Our target was a BMC domain-containing protein from Bacillota, possibly a single domain of it, and our binder was an antibody Fv. Nothing here was measured in the laboratory: structures and binding effects alike were computed.

The target sequence: MKGTALGLIETVGLTAAVTALDAACKTADVTLVGYEKVIGAGKAVSVAIQVVGEVAAVQAAVNAGAAAGGRVGKVLAARVIPRPHEEVDQLIKKFEKNLKKEEKKEE

The starting design: VH: QVQLQESGPGLVKPSETLSVTCTVSGGEIGIFLISWGWIRQPPGKGLEWIGSILDEGRPYYNPSLKSRVTISVDTSKNQFSLKLSSVTAADTAVYYCARARIRSRRRRGPLTADGVRHWGQGTLVTVSS VL: DIQMTQSPSTLSASVGDSVTITCRASQSISDDLAWYQQKPGKAPKLLIYKASTLRSGVPSRFSGSGSGTEFTLTISSLQPDDFATYYCQQNYDYPYTFGQGTKLEIK

Numbering runs sequentially along each chain. The prefixes H: and L: mark the antibody's heavy and light chains, and residues without a prefix belong to the target.

At the start, H:Phe32 of CDR-H1 sat between a helix and the strands beside it, against Leu14, Ala17, Val18, Tyr35, Val47 and Ile49. CDR-H3 ran from H:Arg108 to H:Leu111 along the end of that helix and the following loop, covering Leu21, Asp22 and Cys25 through Asp29. Near the target's acidic C-terminus, H:Arg99 and H:Arg117 formed salt bridges with Glu106 and Glu107, respectively, while L:Tyr49 and L:Ser56 hydrogen-bonded to Glu107. This was our first parent sequence, the best design so far, against which mutations were compared.

## Round 1: CDR-L1

L:D31S sharply reduced predicted binding. L:Asp31 had made no steady contact with the target, yet with serine the model could not settle on a binding mode. The contacts did not explain this, and the aspartate stayed.

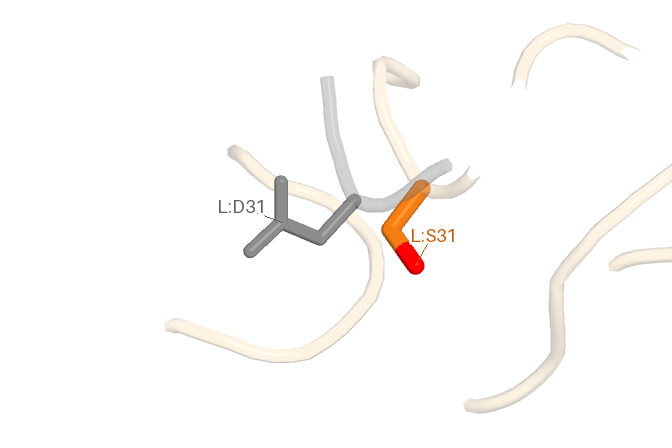
L:D31S, with the old side chain gray and the new one orange; target residues are blue in these close-ups, though none is near enough to appear here. Throughout, dashed lines are the polar contacts of just the one model drawn; only those that persist from model to model count as bonds in the text.

## Round 2: CDR-H1

H:L33Y was predicted to be highly damaging. The leucine had only grazed Val18, Leu21 and Leu32, and the tyrosine variant could not be placed reliably. Perhaps a large, rigid ring did not fit beside this hydrophobic surface. The parent sequence stood.

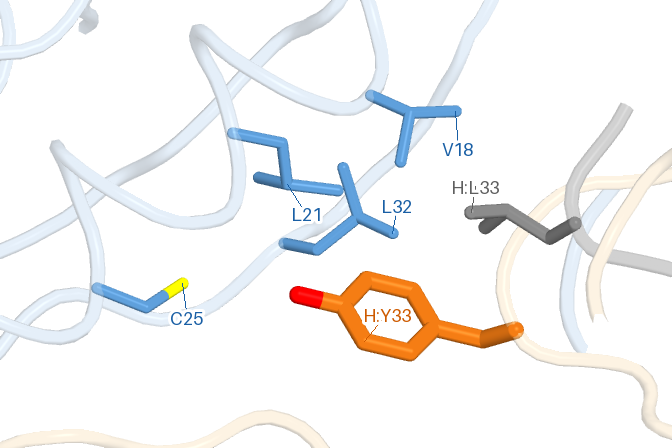
H:L33Y beside Val18, Leu21, Cys25 and Leu32.

## Round 3: CDR-H3

With H:R101W, the modelled interaction got weaker. Tryptophan lay against Glu103 and Glu106 just as arginine had, although L:Tyr49 lost its hydrogen bond to Glu107. A positive charge probably suited these glutamates better than a neutral ring, and the arginine was retained.

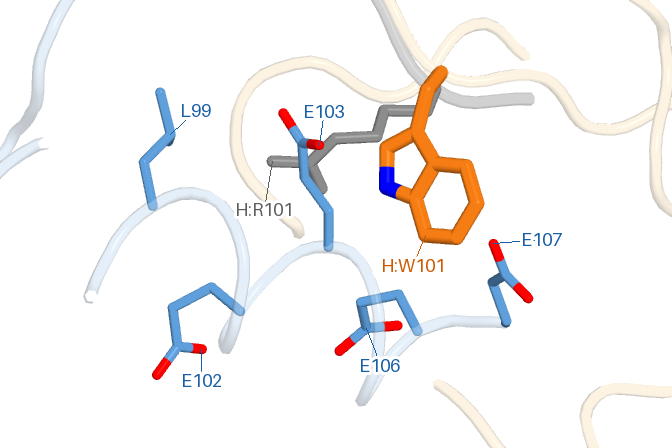
H:R101W with Leu99, Glu102, Glu103, Glu106 and Glu107.

## Round 4: CDR-H3

H:L111M made the antibody much less likely to bind, by the model. Leucine had rested on Leu21, Asp22 and Cys25, with its backbone hydrogen-bonded to Asp22; methionine left no dependable arrangement. Both are hydrophobic, so leucine's compact, branched shape may have mattered. It remained in place.

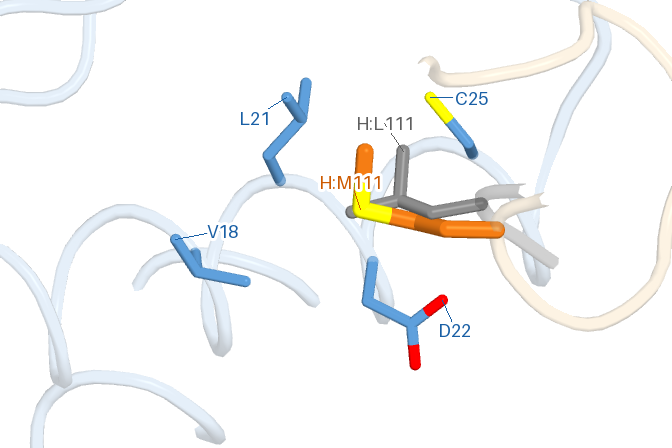
H:L111M laid onto the parent's pose, with Val18, Leu21, Asp22 and Cys25.

## Round 5: CDR-H1

H:F32Y was expected to reduce affinity greatly, and was dropped. Phenylalanine had filled the pocket between helix and strands, whereas the tyrosine variant had no convincing placement. Tyrosine adds only a hydroxyl, but that group needs room and a hydrogen-bond partner, which this largely nonpolar pocket may not have offered.

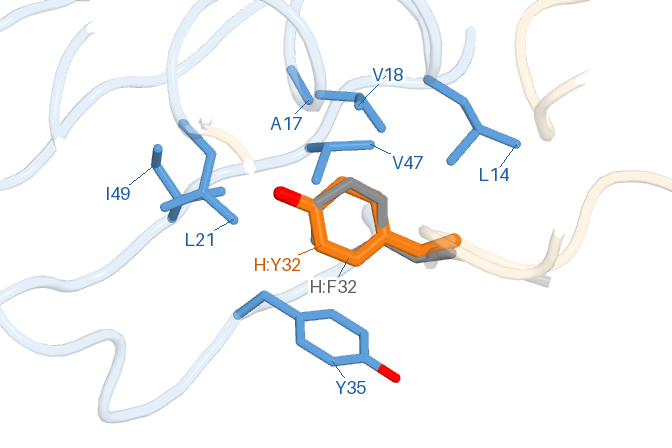
H:F32Y laid onto the parent's pose, among Leu14, Ala17, Val18, Leu21, Tyr35, Val47 and Ile49.

## Round 6: The three heavy-chain CDRs

H:G30D + H:D55T + H:E56L + H:S104V improved predicted binding and became the parent sequence.

In CDR-H3, H:Ser104 had touched Leu32 and hydrogen-bonded to its backbone. Valine gave up that bond but reached Phe95 and Leu99 as well as Leu32. In CDR-H2, two acidic residues that had scarcely met the target gave way to H:Thr55, which leaned on Leu14 and Val18, and H:Leu56, whose backbone bonded to Thr15. In CDR-H1, H:Asp30 brushed Leu14, as glycine had, and also Lys37.

Elsewhere, H:Leu33 settled against Leu32 and H:Arg106 formed a salt bridge with Glu96, while L:Tyr49 lost its bond to Glu107. Better coverage of hydrophobic surface was a plausible explanation, but this round could not credit any one mutation.

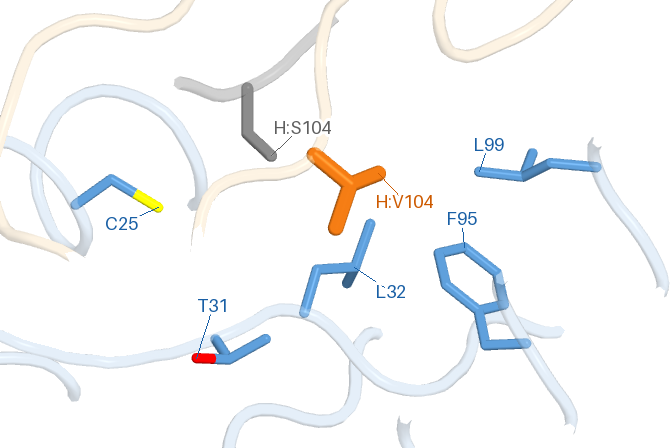
H:S104V with Cys25, Thr31, Leu32, Phe95 and Leu99.

## Round 7: CDR-H2

H:L54F weakened the modelled interaction and was set aside. Leucine had lightly touched Val18 and Asp22; phenylalanine only skimmed Val18. The backbone of H:Asp30 gained a bond to Lys37, but H:Leu33 left Leu32 and H:Val104 left Leu99. The larger ring may have disturbed packing elsewhere without adding any of its own.

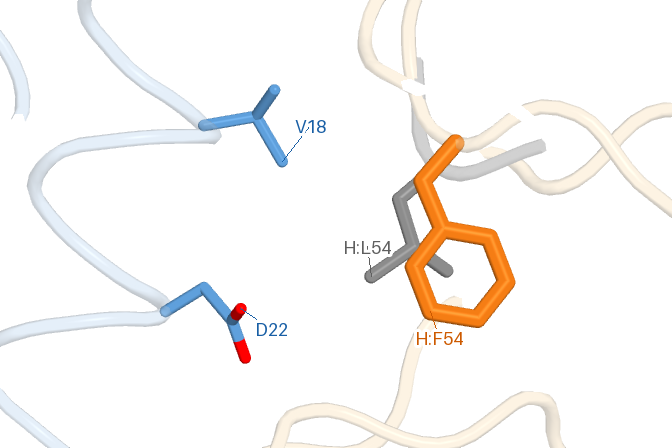
H:L54F near Val18 and Asp22.

## Round 8: CDR-H2

Predicted binding was reduced by H:L56Q, so leucine stayed. Its backbone hydrogen bond to Thr15 dwindled to a faint touch with glutamine. Also lost were the H:Arg106 salt bridge to Glu96 and the packing of H:Val104 on Leu99 and H:Arg108 on Asp29. Since either residue could make a backbone bond, the side chain presumably acted indirectly, through the seating of the loop.

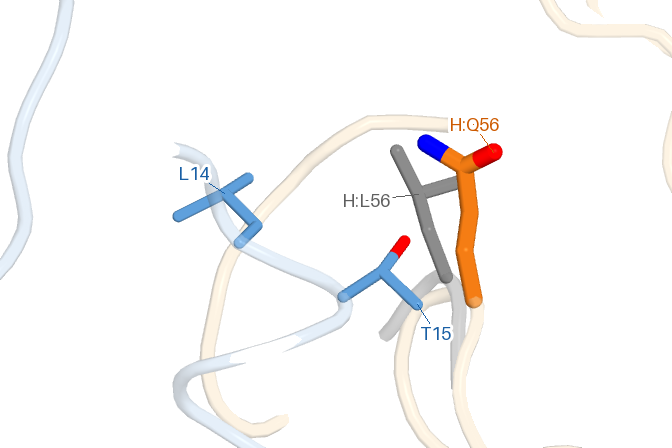
H:L56Q beside Leu14 and Thr15.

## Round 9: CDR-H1

H:I31E was predicted to be advantageous and joined the parent sequence. Isoleucine had hardly touched Leu14, and glutamate came close to Glu106, normally an unfavorable pairing. H:Asp30 now packed against Leu14, but H:Leu33 lost Leu32 and H:Arg101 lost Glu103. These contacts offered no clear reason for the gain.

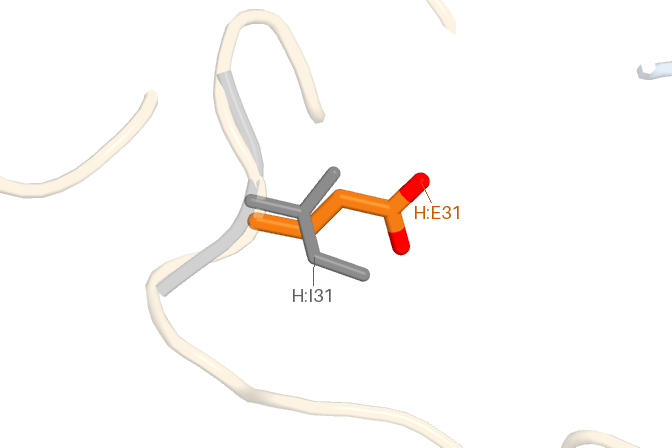
H:I31E, with no target residue near enough to be drawn.

## Round 10: CDR-H3

H:R106T was expected to reduce affinity severely and was not kept. Arginine had formed a salt bridge with Glu96; the short, neutral threonine rested on Thr31 instead. H:Arg117 also lost its packing and salt bridge with Glu103, and L:Tyr49 its hydrogen bond to that residue. Arginine's reach and charge may have helped hold the antibody against this acidic region.

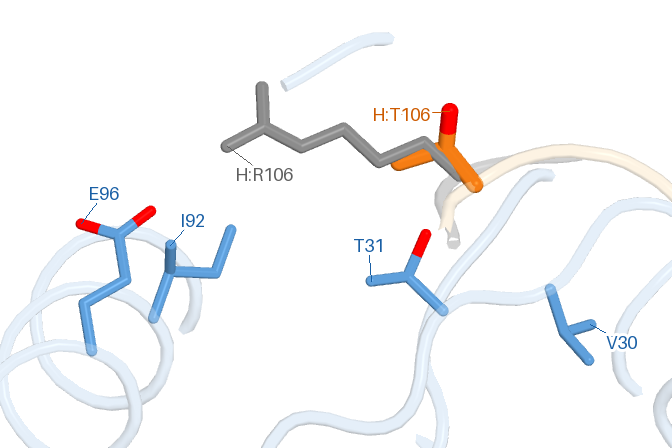
H:R106T with Val30, Thr31, Ile92 and Glu96.

## Round 11: CDR-H1

Tried on the updated parent sequence, H:F32Y again proved highly damaging in the prediction. Phenylalanine still occupied the same pocket, and tyrosine again left the complex unresolved. The changes at H:Asp30 and H:Glu31 had apparently not made the hydroxyl any more welcome, and phenylalanine stayed.

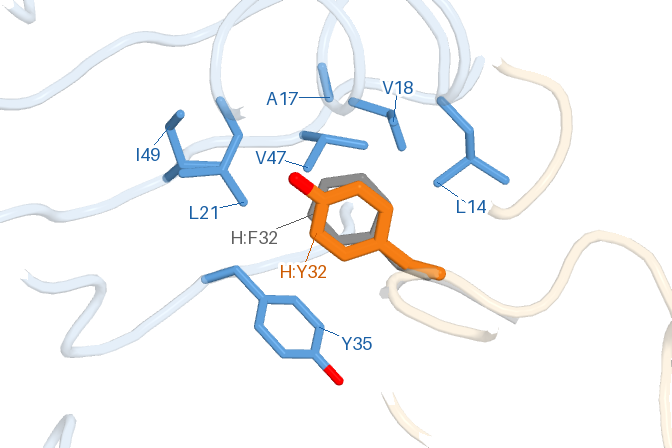
H:F32Y with Leu14, Ala17, Val18, Leu21, Tyr35, Val47 and Ile49.

## Round 12: CDR-H2

H:T55D, which restored the starting residue, made binding less likely by the model. Threonine had contacted Leu14, while aspartate contacted both Leu14 and Val18 and bonded to Thr15 through its backbone. H:Asp30 traded its packing on Leu14 for a salt bridge and a backbone bond with Lys37, and H:Gln1 reached Glu107. However, H:Leu56 lost its bond to Thr15, and H:Tyr60 its bond to Asp22.

Those losses, or the cost of placing a charge against hydrophobic side chains, may have outweighed the new contacts. Threonine was retained, and this reversal suggested that it had contributed in round 6.

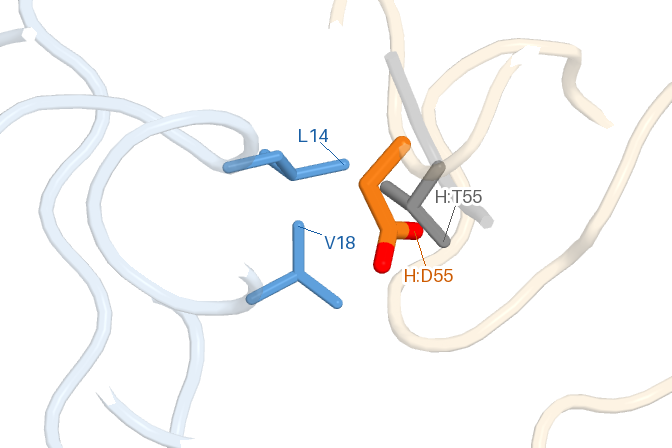
H:T55D against Leu14 and Val18.

## Round 13: The three heavy-chain CDRs

With H:L33P + H:L54I + H:V104L + H:P110A, the modelled interaction became far weaker. Proline kept the contact of H:Leu33 with Tyr35 but not with Leu21. H:Leu104 held on to Leu99 and exchanged Phe95 for Leu32. H:Ile54 and H:Ala110 preserved their predecessors' contacts with Val18 and Lys26, respectively.

Despite gains elsewhere, including a salt bridge from H:Asp30 to Lys37, H:Arg106 lost Glu96, H:Leu111 lost Cys25 and L:Tyr49 lost Glu103. Adding one proline and removing another could have reshaped two loops, but no single cause was isolated. All four mutations were discarded.

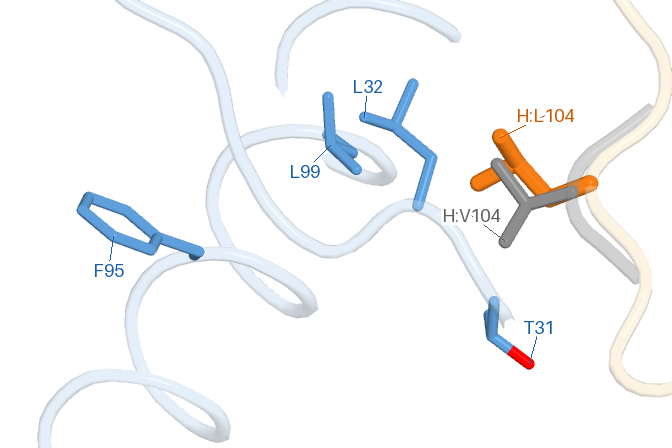
H:V104L with Thr31, Leu32, Phe95 and Leu99.

## Round 14: Both chains

H:F32Y + H:T55R + H:L111Y + L:S56F greatly reduced predicted binding, and none was kept. The original residues had engaged, in order, the hydrophobic pocket, Leu14, the patch around Asp22, and Glu107. The variant yielded no trustworthy complex. H:F32Y alone had been enough to do that, so we learned little about the other three.

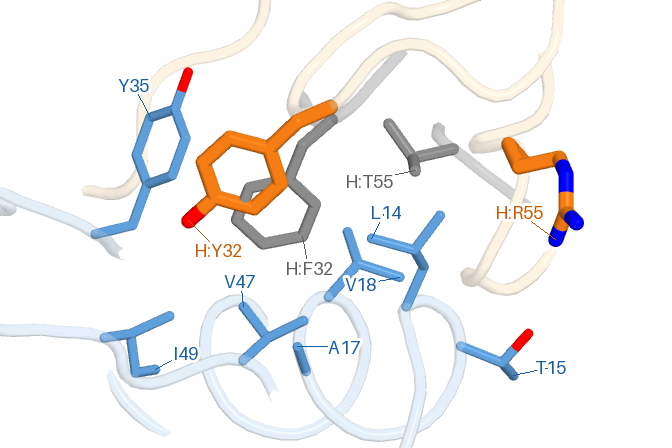
H:F32Y + H:T55R laid onto the parent's pose, with Leu14, Thr15, Ala17, Val18, Tyr35, Val47 and Ile49.

## Round 15: CDR-H2 and CDR-H3

By the model, H:T55Y + H:L56F + H:R107S + H:R108Y was much less likely to bind. H:Thr55 and H:Leu56 had met Leu14 and Thr15, H:Arg107 had grazed Asp29, and H:Arg108 had stretched along Lys26 to Asp29, bonding to the latter through its backbone. After mutation, the antibody's position was uncertain. Three added rings might have crowded the interface, or the two lost charges might have mattered. The parent sequence stood.

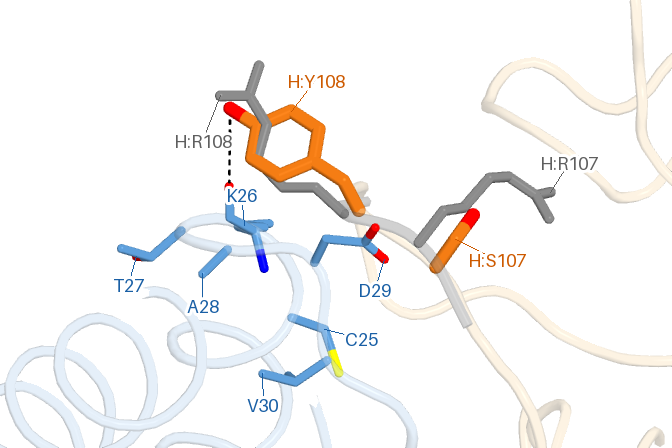
H:R108Y + H:R107S near Cys25, Lys26, Thr27, Ala28, Asp29 and Val30.

## Round 16: CDR-H3

H:L111Q was predicted to be severely damaging. Glutamine kept none of leucine's contacts with Leu21, Asp22 and Cys25, and the antibody shifted. H:Val104 moved from Leu99 to Leu21, H:Pro110 met Asp22, H:Phe32 lost Val47, and H:Arg101 traded a salt bridge with Glu102 for packing on Glu103. Together with the methionine result, this suggested a need for both nonpolar character and the right shape. Leucine stayed.

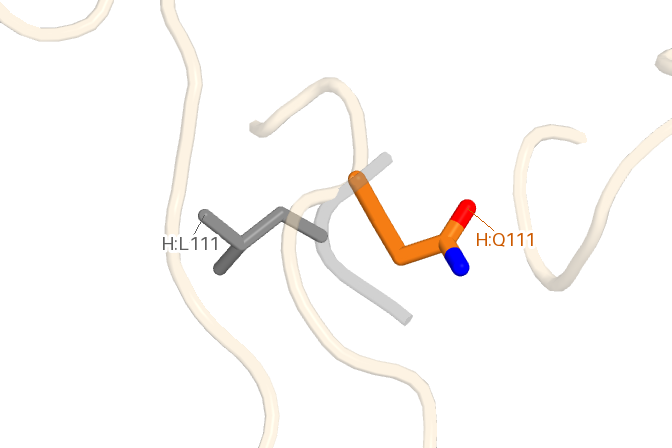
H:L111Q, with the old binder laid onto the new pose and no target residue near enough to be drawn.

## Round 17: CDR-H2

H:Y60R was expected to enhance affinity and was carried forward. Tyrosine's hydrogen bond to Asp22 became a salt bridge with arginine, which probably outweighed the nearby like charge of Lys26. Backbone hydrogen bonding was also gained between H:Gly109 and Lys26, and H:His118 bonded to the backbone of Glu106.

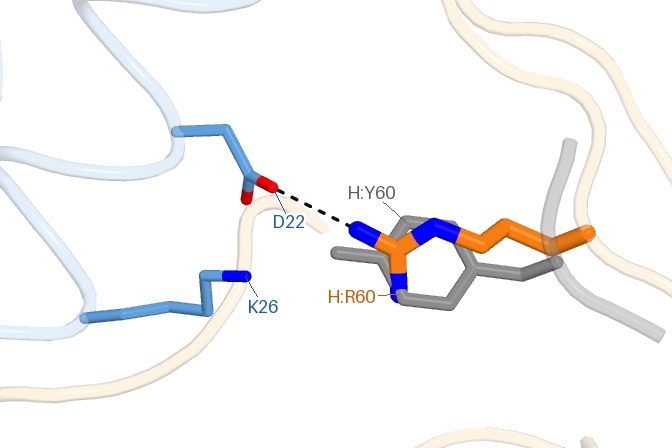
H:Y60R with Asp22 and Lys26.

## What the predictions favor

The best design came from round 17 and carried H:G30D + H:I31E + H:D55T + H:E56L + H:Y60R + H:S104V. Its predicted binding was greatly improved over the start, and its interface was modelled with confidence.

The final sequence: VH: QVQLQESGPGLVKPSETLSVTCTVSGGEIDEFLISWGWIRQPPGKGLEWIGSILTLGRPRYNPSLKSRVTISVDTSKNQFSLKLSSVTAADTAVYYCARARIRVRRRRGPLTADGVRHWGQGTLVTVSS VL: DIQMTQSPSTLSASVGDSVTITCRASQSISDDLAWYQQKPGKAPKLLIYKASTLRSGVPSRFSGSGSGTEFTLTISSLQPDDFATYYCQQNYDYPYTFGQGTKLEIK

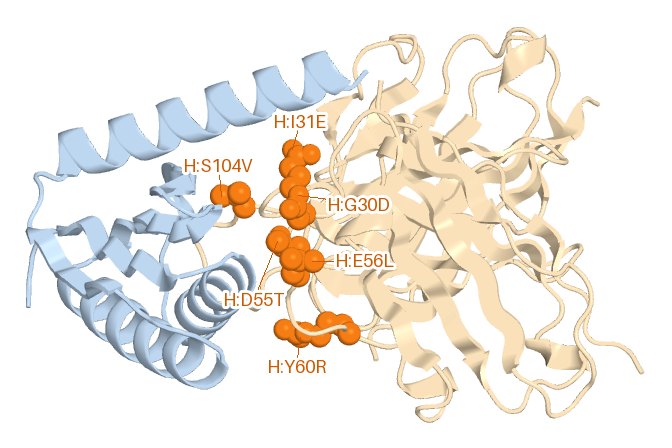
The whole final complex, with the target pale blue, the binder pale orange and the side chains that differ from the start as orange spheres.

The predictions favored two closely fitted hydrophobic anchors: H:Phe32 in the pocket between helix and strands, and H:Leu111 against Leu21, Asp22 and Cys25. Around them, they preferred leucine to aromatic rings at H:Leu33 and H:Leu54, neutral H:Thr55 to aspartate beside Leu14 and Val18, and H:Leu56 to glutamine near Thr15. H:Val104 suited Phe95 and Leu99, although it was never tested alone, and the H:Arg108 to H:Pro110 stretch followed the helix end and loop.

Arginine was favored facing the target's acids, with H:Arg60 at Asp22 and H:Arg101 at Glu106, alongside the untested salt bridges of H:Arg99 and H:Arg117. H:Arg106 was also preferred, though in the final model it lay against Thr31 and Ile92 without its Glu96 salt bridge. L:Asp31 and H:Glu31 were favored for reasons the contacts did not reveal.

The model argued against a hydroxyl on the H:Phe32 ring, a flexible or polar replacement for H:Leu111, extra bulk at the edges of the hydrophobic patch, and removing positive charge opposite the glutamate-rich C-terminal region.